# Design review: a helical minibinder against MsrB

The target is bacterial peptide methionine sulfoxide reductase MsrB: MRKKIEKPDAEWREQLTPEQYEVTREKGTERPFSGDYQVTDVHGIYHCVCCNAPLFENEHKFDAGCGWPSFDRPLSSESVEEHFDTSHGMRRVEVTCGRCNAHLGHVFPDGPPTTGNRFCINSVALNFHEGE

The starting design is a 94-residue minibinder: MKKKLTEEEFEERMEKLGERLAKKAEKILEEFGETEKALKLIKVLYSYYESQYEMLYAYLLKDEDENFAEAMEKFEKSFDKYFDWLFKQYIKNQ

Predicted structure:
């Protein structure tokens, strides 16, 4: 059984910027092409902006030209959870932080042959930790 | 001053991208035939087109960002880059 972090919404609001809160706690989507989108050769781990859990490794990041950071896999099978999302009348698979349930983005079956998956993640939901 | 992108304008621009995708799929079939790799690549390319349509359309419906037209331009310019990268992954890199 995984340990989950739960906090009152008021505590998340104090900890997070308005945009971070809107995306991660209210399931918002950042504007396409608005975040850090550059491919980098620097080793590092992307952590959840809410709870600081490690979520994605930079080596799994690729440029899908889609307007949001893209990864072919999470750091581990416990890093994220996937949920069906039928909002807006469409079928998408929501991706959330496995530790604090922050909304991160969606996963699509249109990635490279390594996994076949493209995890399309809001940049505002992530903090990059170089050298981990 | 920036203009909002209308739903009709969005649909028209996505249709043009779909036409470019269709031409690329035709070239893949002409060069490689209906091989397993070619068919898989084509399926993934259309899946990406559909996924991006859904994500961008959902954002457009929020009607919150007059800068969406600029984002759409950036997407249109990057569209072929991802196709070329996927081609390398599925056809060349095996």

The site consists mostly of target loops, including those carrying Arg31 to Phe33, Phe62 to Trp68, Met90, and Asp110 to Pro113. Strands contribute Arg92, His106, Phe108 and Arg118. The binder meets this surface mainly with its second and third helices.

All structures and binding changes here come from a computational model, and none has been observed experimentally. Each trial makes substitutions in the parent, the best binder design so far, and is compared with it.

Trial 1. Glu54Gln changes a helix 2 residue resting on target Met90, and Ala71Ser a helix 3 residue against target Pro32. Introducing the pair increases predicted affinity, and this variant becomes the parent. Gln54 keeps its contact and also reaches target Arg92, while Ser71 adds a hydrogen bond to the backbone of target Pro32. Binder Tyr57 and Ala58 now also meet target Met90. A small hydroxyl and closer packing could both help, but their contributions cannot be separated.

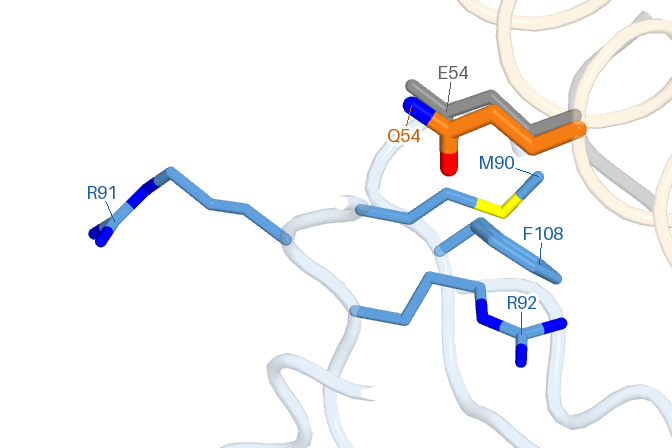
Glu54Gln near target Met90, Arg92 and Phe108, with the old side chain gray, the new one orange and target residues blue. Only one of the repeated predictions is pictured each time, with dashes for its possible hydrogen bonds; a bond that most other predictions lack is treated as absent in the text.

Trial 2. Val44Pro replaces a helix 2 contact with target Asp110, and Lys74Ala shortens a helix 3 side chain lying on target Phe33. The variant is predicted to bind far worse. The model cannot place it reliably on the target. Proline lacks the backbone NH that helical hydrogen bonding needs, so distortion of helix 2 is plausible, though the lost lysine packing may also matter.

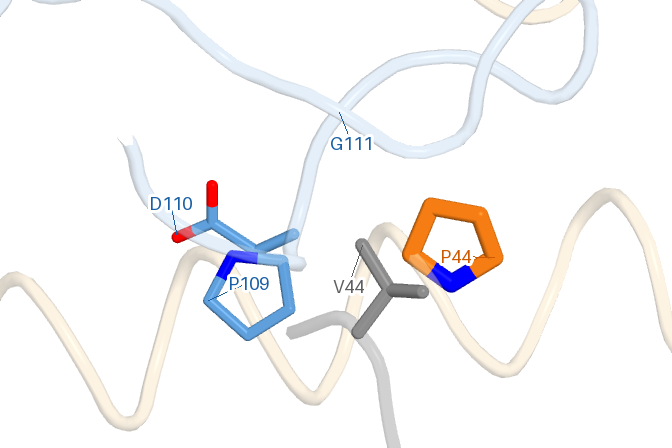
Val44Pro beside target Pro109, Asp110 and Gly111.

Trial 3. Tyr48His alters a helix 2 residue that hydrogen-bonds to the backbone of target Ala64 and touches target Cys66, Asp110 and Arg118. Leu86Glu, in helix 3, replaces a residue only grazing target Asp110 to Pro112. The computed verdict is much worse binding. His48 hydrogen-bonds to target Asp110 and Arg118 but no longer reaches the Ala64 loop. That shorter reach may be costly, as may the charge of Glu86, which gains no contact.

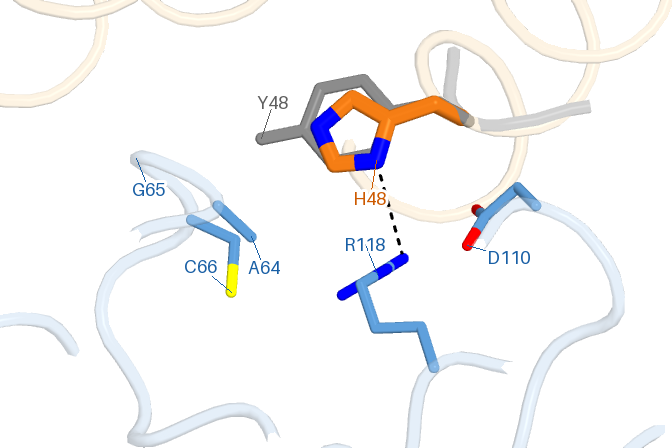
Tyr48His among target Ala64, Cys66, Asp110 and Arg118.

Trial 4. Gln54Leu and Tyr57Ile change helix 2 residues that both touch target Met90, with Gln54 also on target Arg92. Versus the parent, the variant is expected to bind about equally well, and it is not adopted. Leu54 preserves both contacts, suggesting that a polar tip is unnecessary there. Ile57 only brushes the methionine, and binder Asp65 loses its salt bridge to target Arg31, with no evident net cost.

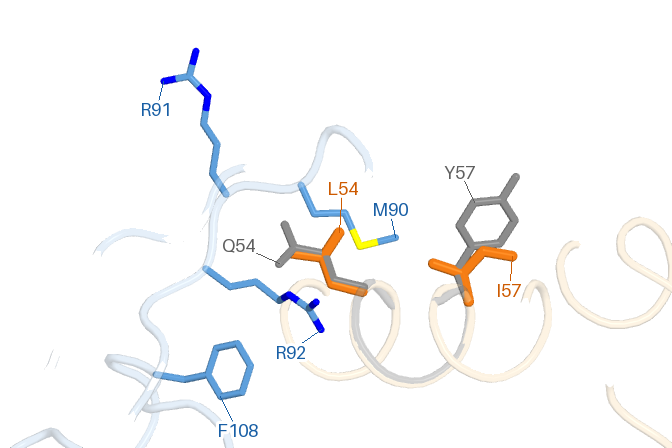
Gln54Leu and Tyr57Ile near target Met90 and Arg92.

Trial 5. In helix 2, Val44Ile enlarges the residue against target Asp110, and Gln52Arg replaces one that touches target Cys66 and hydrogen-bonds to its backbone. The variant is expected to bind far more weakly than the parent. Both positions keep their contacts, but Arg52 brings a positive charge close to target Arg118, and several neighboring contacts disappear. Repulsion is a likely cause, although Ile44 is not tested alone.

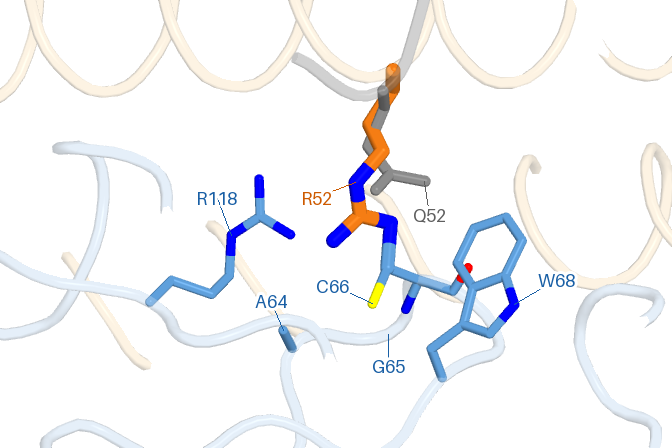
Gln52Arg near target Cys66, Trp68 and Arg118.

Trial 6. Met55Ile changes a helix 2 residue nestled among target Trp68, Arg92, His106 and Phe108. Leu86Ile reshapes the side chain skimming target Asp110 to Pro112. Together they sharply decrease predicted affinity. Ile86 settles on target Pro112, but Ile55 loses target Arg92 and His106. Methionine's long, flexible chain probably fills this largely aromatic pocket in a way that a shorter, branched one cannot.

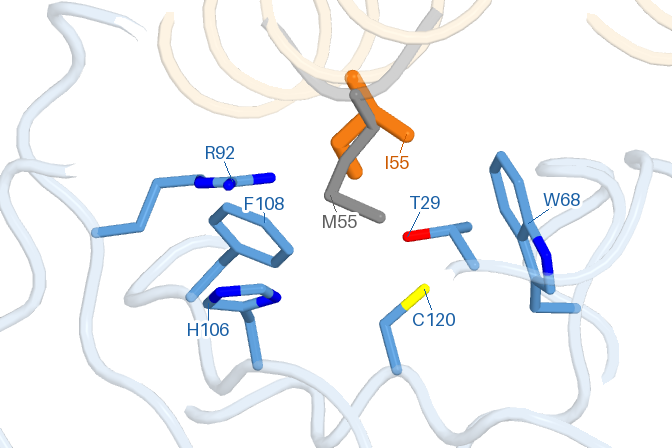
Met55Ile among target Trp68, Arg92, His106 and Phe108.

Trial 7. Leu86Ala trims that same marginal contact. Tyr90Leu replaces a helix 3 residue that lies on target Pro112 and Pro113 and hydrogen-bonds to the backbone of target Gly111. This variant binds far worse in the model. Neither new residue holds a steady contact. Aromatic rings stack well on proline, and leucine offers neither ring nor hydroxyl, which may explain much of the loss.

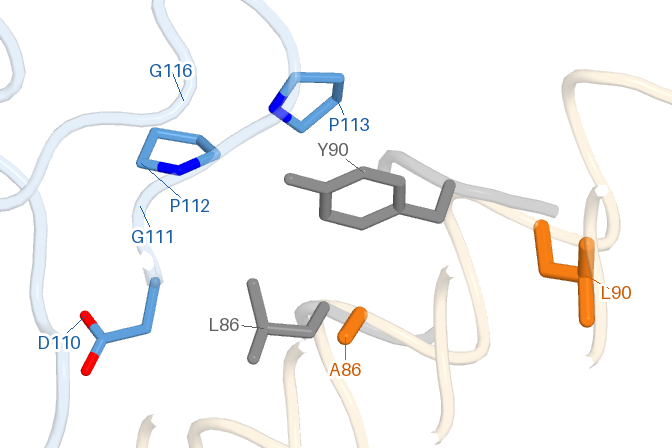
Tyr90Leu and Leu86Ala beside target Gly111, Pro112 and Pro113.

Trial 8. Asp65Gln neutralizes a binder loop residue salt-bridged to target Arg31, while Tyr90Met replaces the ring on the target's Gly111 to Pro113 loop. The verdict is that predicted binding worsens. Neither replacement stays in touch with the target. Methionine seems unable to stand in for tyrosine here, though the missing salt bridge may share the blame.

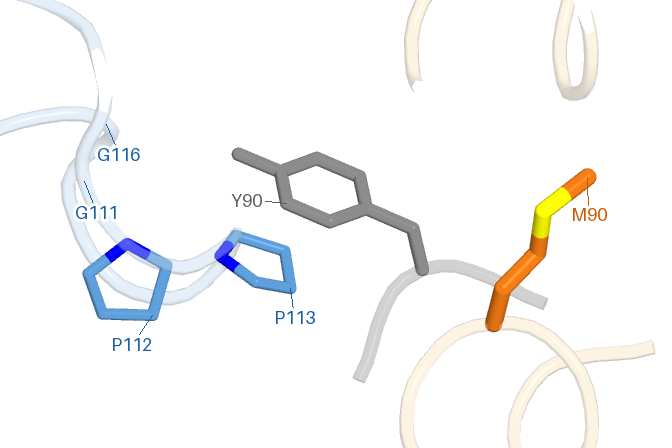
Tyr90Met near target Gly111, Pro112 and Pro113.

Trial 9. Tyr57Phe removes the hydroxyl from a ring on target Met90, and Phe75Ile replaces a helix 3 ring against target Phe33. Versus the parent, modelled binding is far worse. Both residues keep their partners, so the contacts do not explain the drop. Since position 57 accepted isoleucine in trial 4, lost aromatic packing at position 75 is the more likely cause.

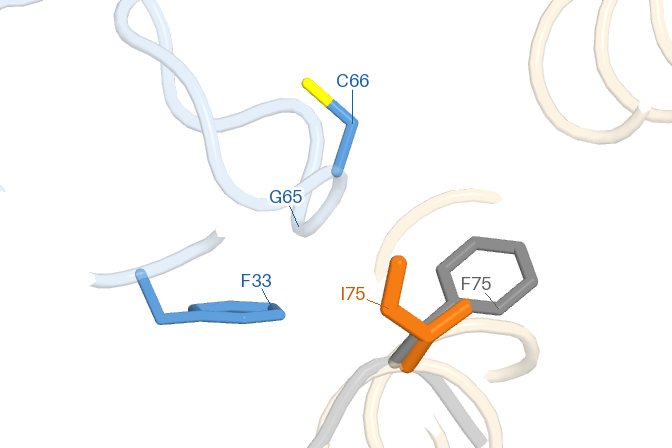
Phe75Ile near target Phe33, Gly65 and Cys66.

Trial 10. Tyr48Glu replaces the ring spanning target Ala64, Cys66, Asp110 and Arg118, and Leu56Glu changes a helix 2 residue on target Pro32. The variant is predicted to show much weaker binding than the parent. No dependable bound arrangement emerges. Burying carboxylates in place of hydrophobic side chains is generally expensive, and Glu48 could also be repelled by target Asp110.

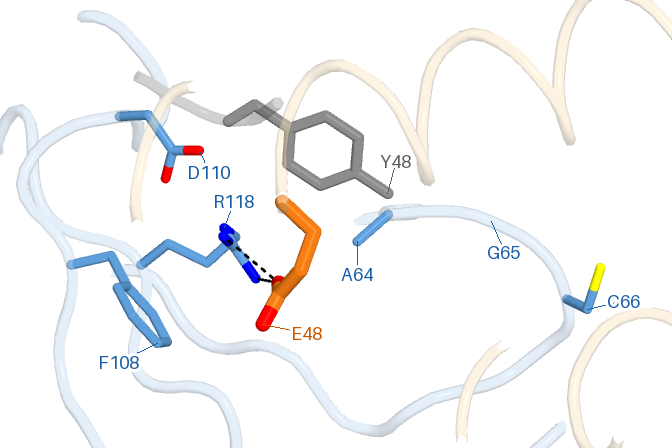
Tyr48Glu among target Ala64, Cys66, Asp110 and Arg118.

Trial 11. Asp65Thr replaces the partner of target Arg31, and Gln89Pro changes a helix 3 residue touching target Pro113. Introducing them greatly decreases predicted affinity. The model is unsure how the variant would sit. Proline may disrupt the helical turn that presents binder Tyr90, and threonine cannot form the salt bridge.

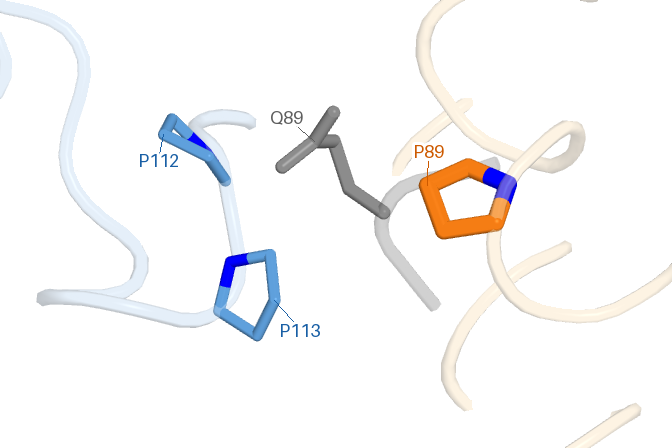
Gln89Pro near target Pro112 and Pro113, with the variant laid onto the earlier design's pose.

Trial 12. Ser51Phe enlarges a helix 2 residue that touches target Phe108 and hydrogen-bonds to target Asp110. Gln54Val shortens the residue on target Met90 and Arg92. The variant is predicted to bind worse. Phe51 touches target Met90, Phe108 and Pro109 but gives up the hydrogen bond, and Val54 loses target Arg92. Binder Tyr57 and Ala58 also leave the methionine, so the ring may crowd its neighbors off the surface.

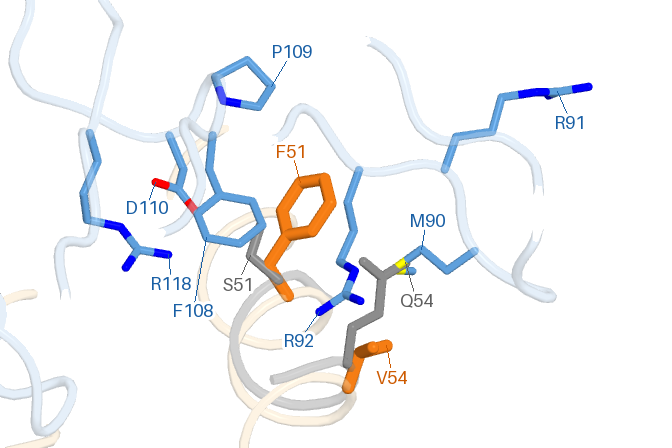
Ser51Phe and Gln54Val near target Met90, Arg92, Phe108 and Asp110.

Trial 13. Lys62Gln changes a helix 2 residue that forms a salt bridge with target Glu22 and a hydrogen bond to the backbone of target Thr29. Gln94Val alters the binder's last residue, which grazes target Pro113. The computed verdict is roughly steady binding, and the parent stays. Gln62 merely skims target Thr29, and Val94 has no lasting contact. These peripheral interactions seem to contribute little, perhaps because water competes for them.

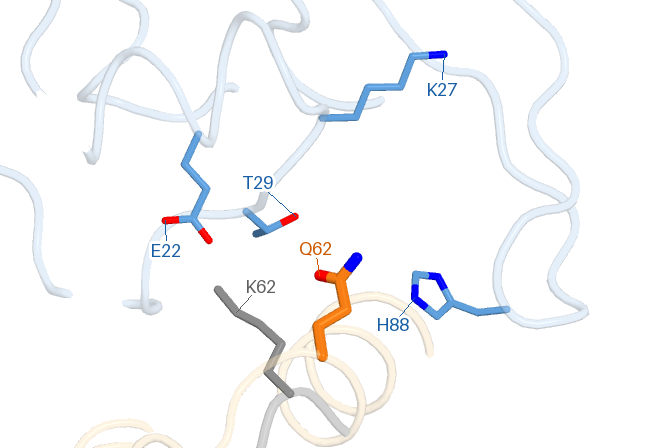
Lys62Gln near target Glu22, Lys27 and Thr29.

Trial 14. Leu56Tyr puts a ring where leucine meets target Pro32, and Asp63Lys reverses the charge of a binder loop residue with no steady contact. Versus the parent, the variant binds better in the model, and it becomes the new parent. Tyr56 keeps target Pro32, adds target Trp68 and hydrogen-bonds to the backbone of target Cys66. Lys63 pairs with target Glu22, and binder Gln52 gains a hydrogen bond to target Arg118. The tyrosine's combination of packing and polar anchoring is a plausible source of the gain, but the lysine may contribute too.

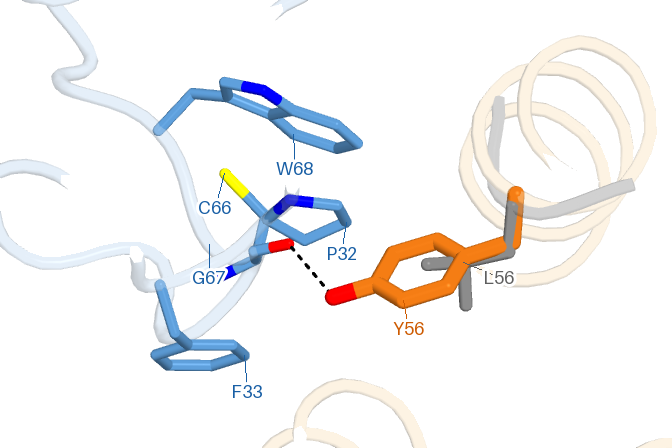
Leu56Tyr among target Pro32, Cys66 and Trp68.

Trial 15. Leu61Phe enlarges a helix 2 residue with no stable target contact, and Tyr90Asp puts an acid in place of the ring on target Pro112 and Pro113. The variant is expected to bind more weakly than the parent. Phe61 finds target His88, but Asp90 only brushes target Pro113 and loses the bond to target Gly111. As in trials 7 and 8, removing this tyrosine appears to release the loop.

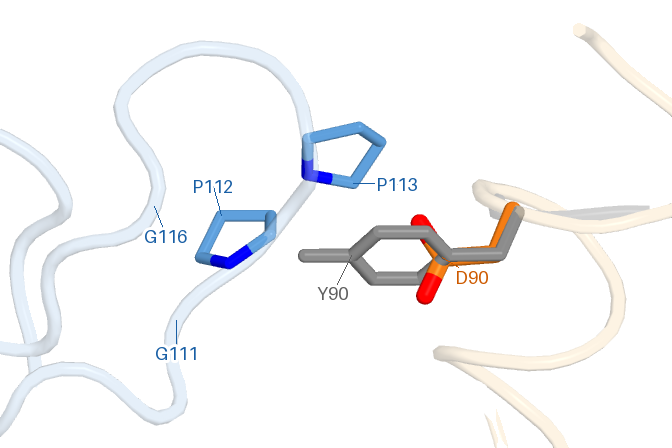
Tyr90Asp beside target Gly111, Pro112 and Pro113.

Trial 16. Ser51Asn changes the contact with target Phe108 and Asp110, and Ser71Asp replaces the hydroxyl bonded to the backbone of target Pro32. Introducing both decreases predicted affinity. Asn51 keeps the serine's contacts, while Asp71 trades its hydrogen bond for a salt bridge with target Arg31. Binder Lys74 now lies near that arginine, and binder Met55 loses target His106. Repulsion or slight crowding could outweigh the new ion pair.

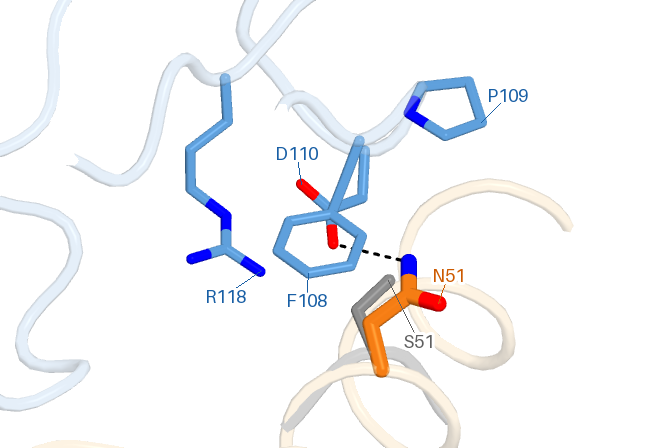
Ser51Asn near target Phe108, Asp110 and Arg118.

Trial 17. Tyr48Arg replaces the ring between the target's Ala64 loop and Asp110, and Leu86Met changes the residue skimming target Asp110 to Pro112. The variant is expected to bind worse. Met86 rests on target Pro112. Arg48 hydrogen-bonds to the backbones of target Ala64 and Gly65, but loses target Cys66 and places its charge near target Arg118. With trials 3 and 10, this suggests the position needs both tyrosine's reach and its neutral ring.

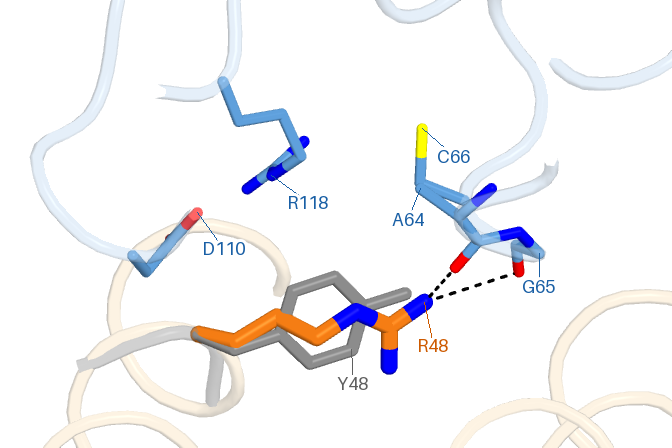
Tyr48Arg among target Ala64, Gly65, Asp110 and Arg118.

Trial 18. Tyr57Ile replaces the ring on target Met90, and Asp65Leu makes the partner of target Arg31 hydrophobic. The computed verdict is far worse binding. The model finds no trustworthy placement. Ile57 was tolerated in trial 4, on an earlier parent, so Leu65 is the stronger suspect. Because that trial also lost the salt bridge without a net penalty, Asp65 may matter partly for the shape of the binder's own loop.

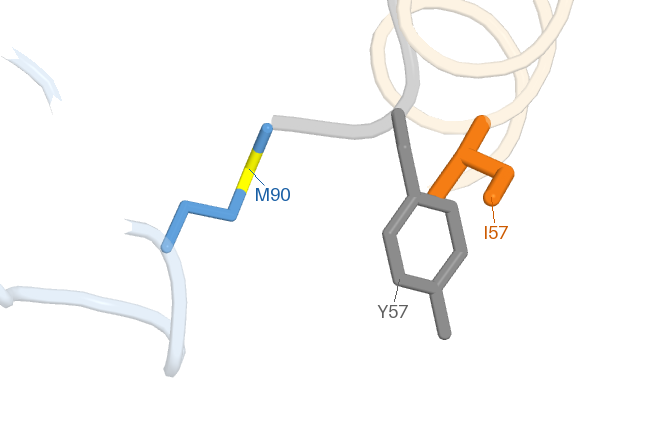
Tyr57Ile beside target Met90.

The best design is the trial 14 variant, which carries Glu54Gln, Leu56Tyr, Asp63Lys and Ala71Ser. It is predicted to bind far better than the starting design, with a confidently modelled interface.

Its sequence is: MKKKLTEEEFEERMEKLGERLAKKAEKILEEFGETEKALKLIKVLYSYYESQYQMYYAYLLKKEDENFAESMEKFEKSFDKYFDWLFKQYIKNQ

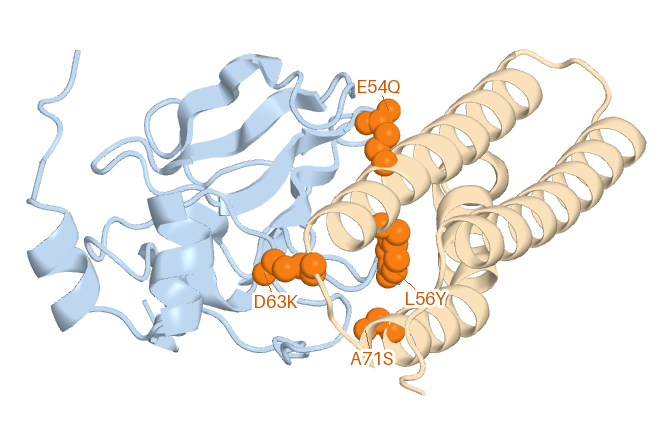
The final complex, with the target pale blue, the binder pale orange and the side chains that differ from the start as orange spheres.

The predictions favor a binder that lays aromatic side chains on this target's loops and hydrogen-bonds to their exposed backbone. Tyrosine does both at binder position 48 (target Ala64 and Cys66), position 56 (target Pro32, Cys66 and Trp68) and position 90 (target Gly111 to Pro113). Flexible Met55 suits the pocket formed by target Trp68, His106 and Phe108, and Phe75 suits target Phe33. Binder Tyr82 and Trp85 also cover target Phe62, but neither is varied here.

Between these anchors, the model favors serine at binder positions 51 and 71, neutral Gln52, and glutamine or leucine at 54 to reach target Arg92. At the rim it favors Asp65 near target Arg31 and accommodates Lys63 near target Glu22, while binder positions 62 and 94 look permissive. Since every trial pairs its substitutions, these assignments remain inferences. The predictions argue against proline in the contacting helices, positive charge near target Arg118, acids in place of hydrophobic contacts, and extra bulk at binder position 51.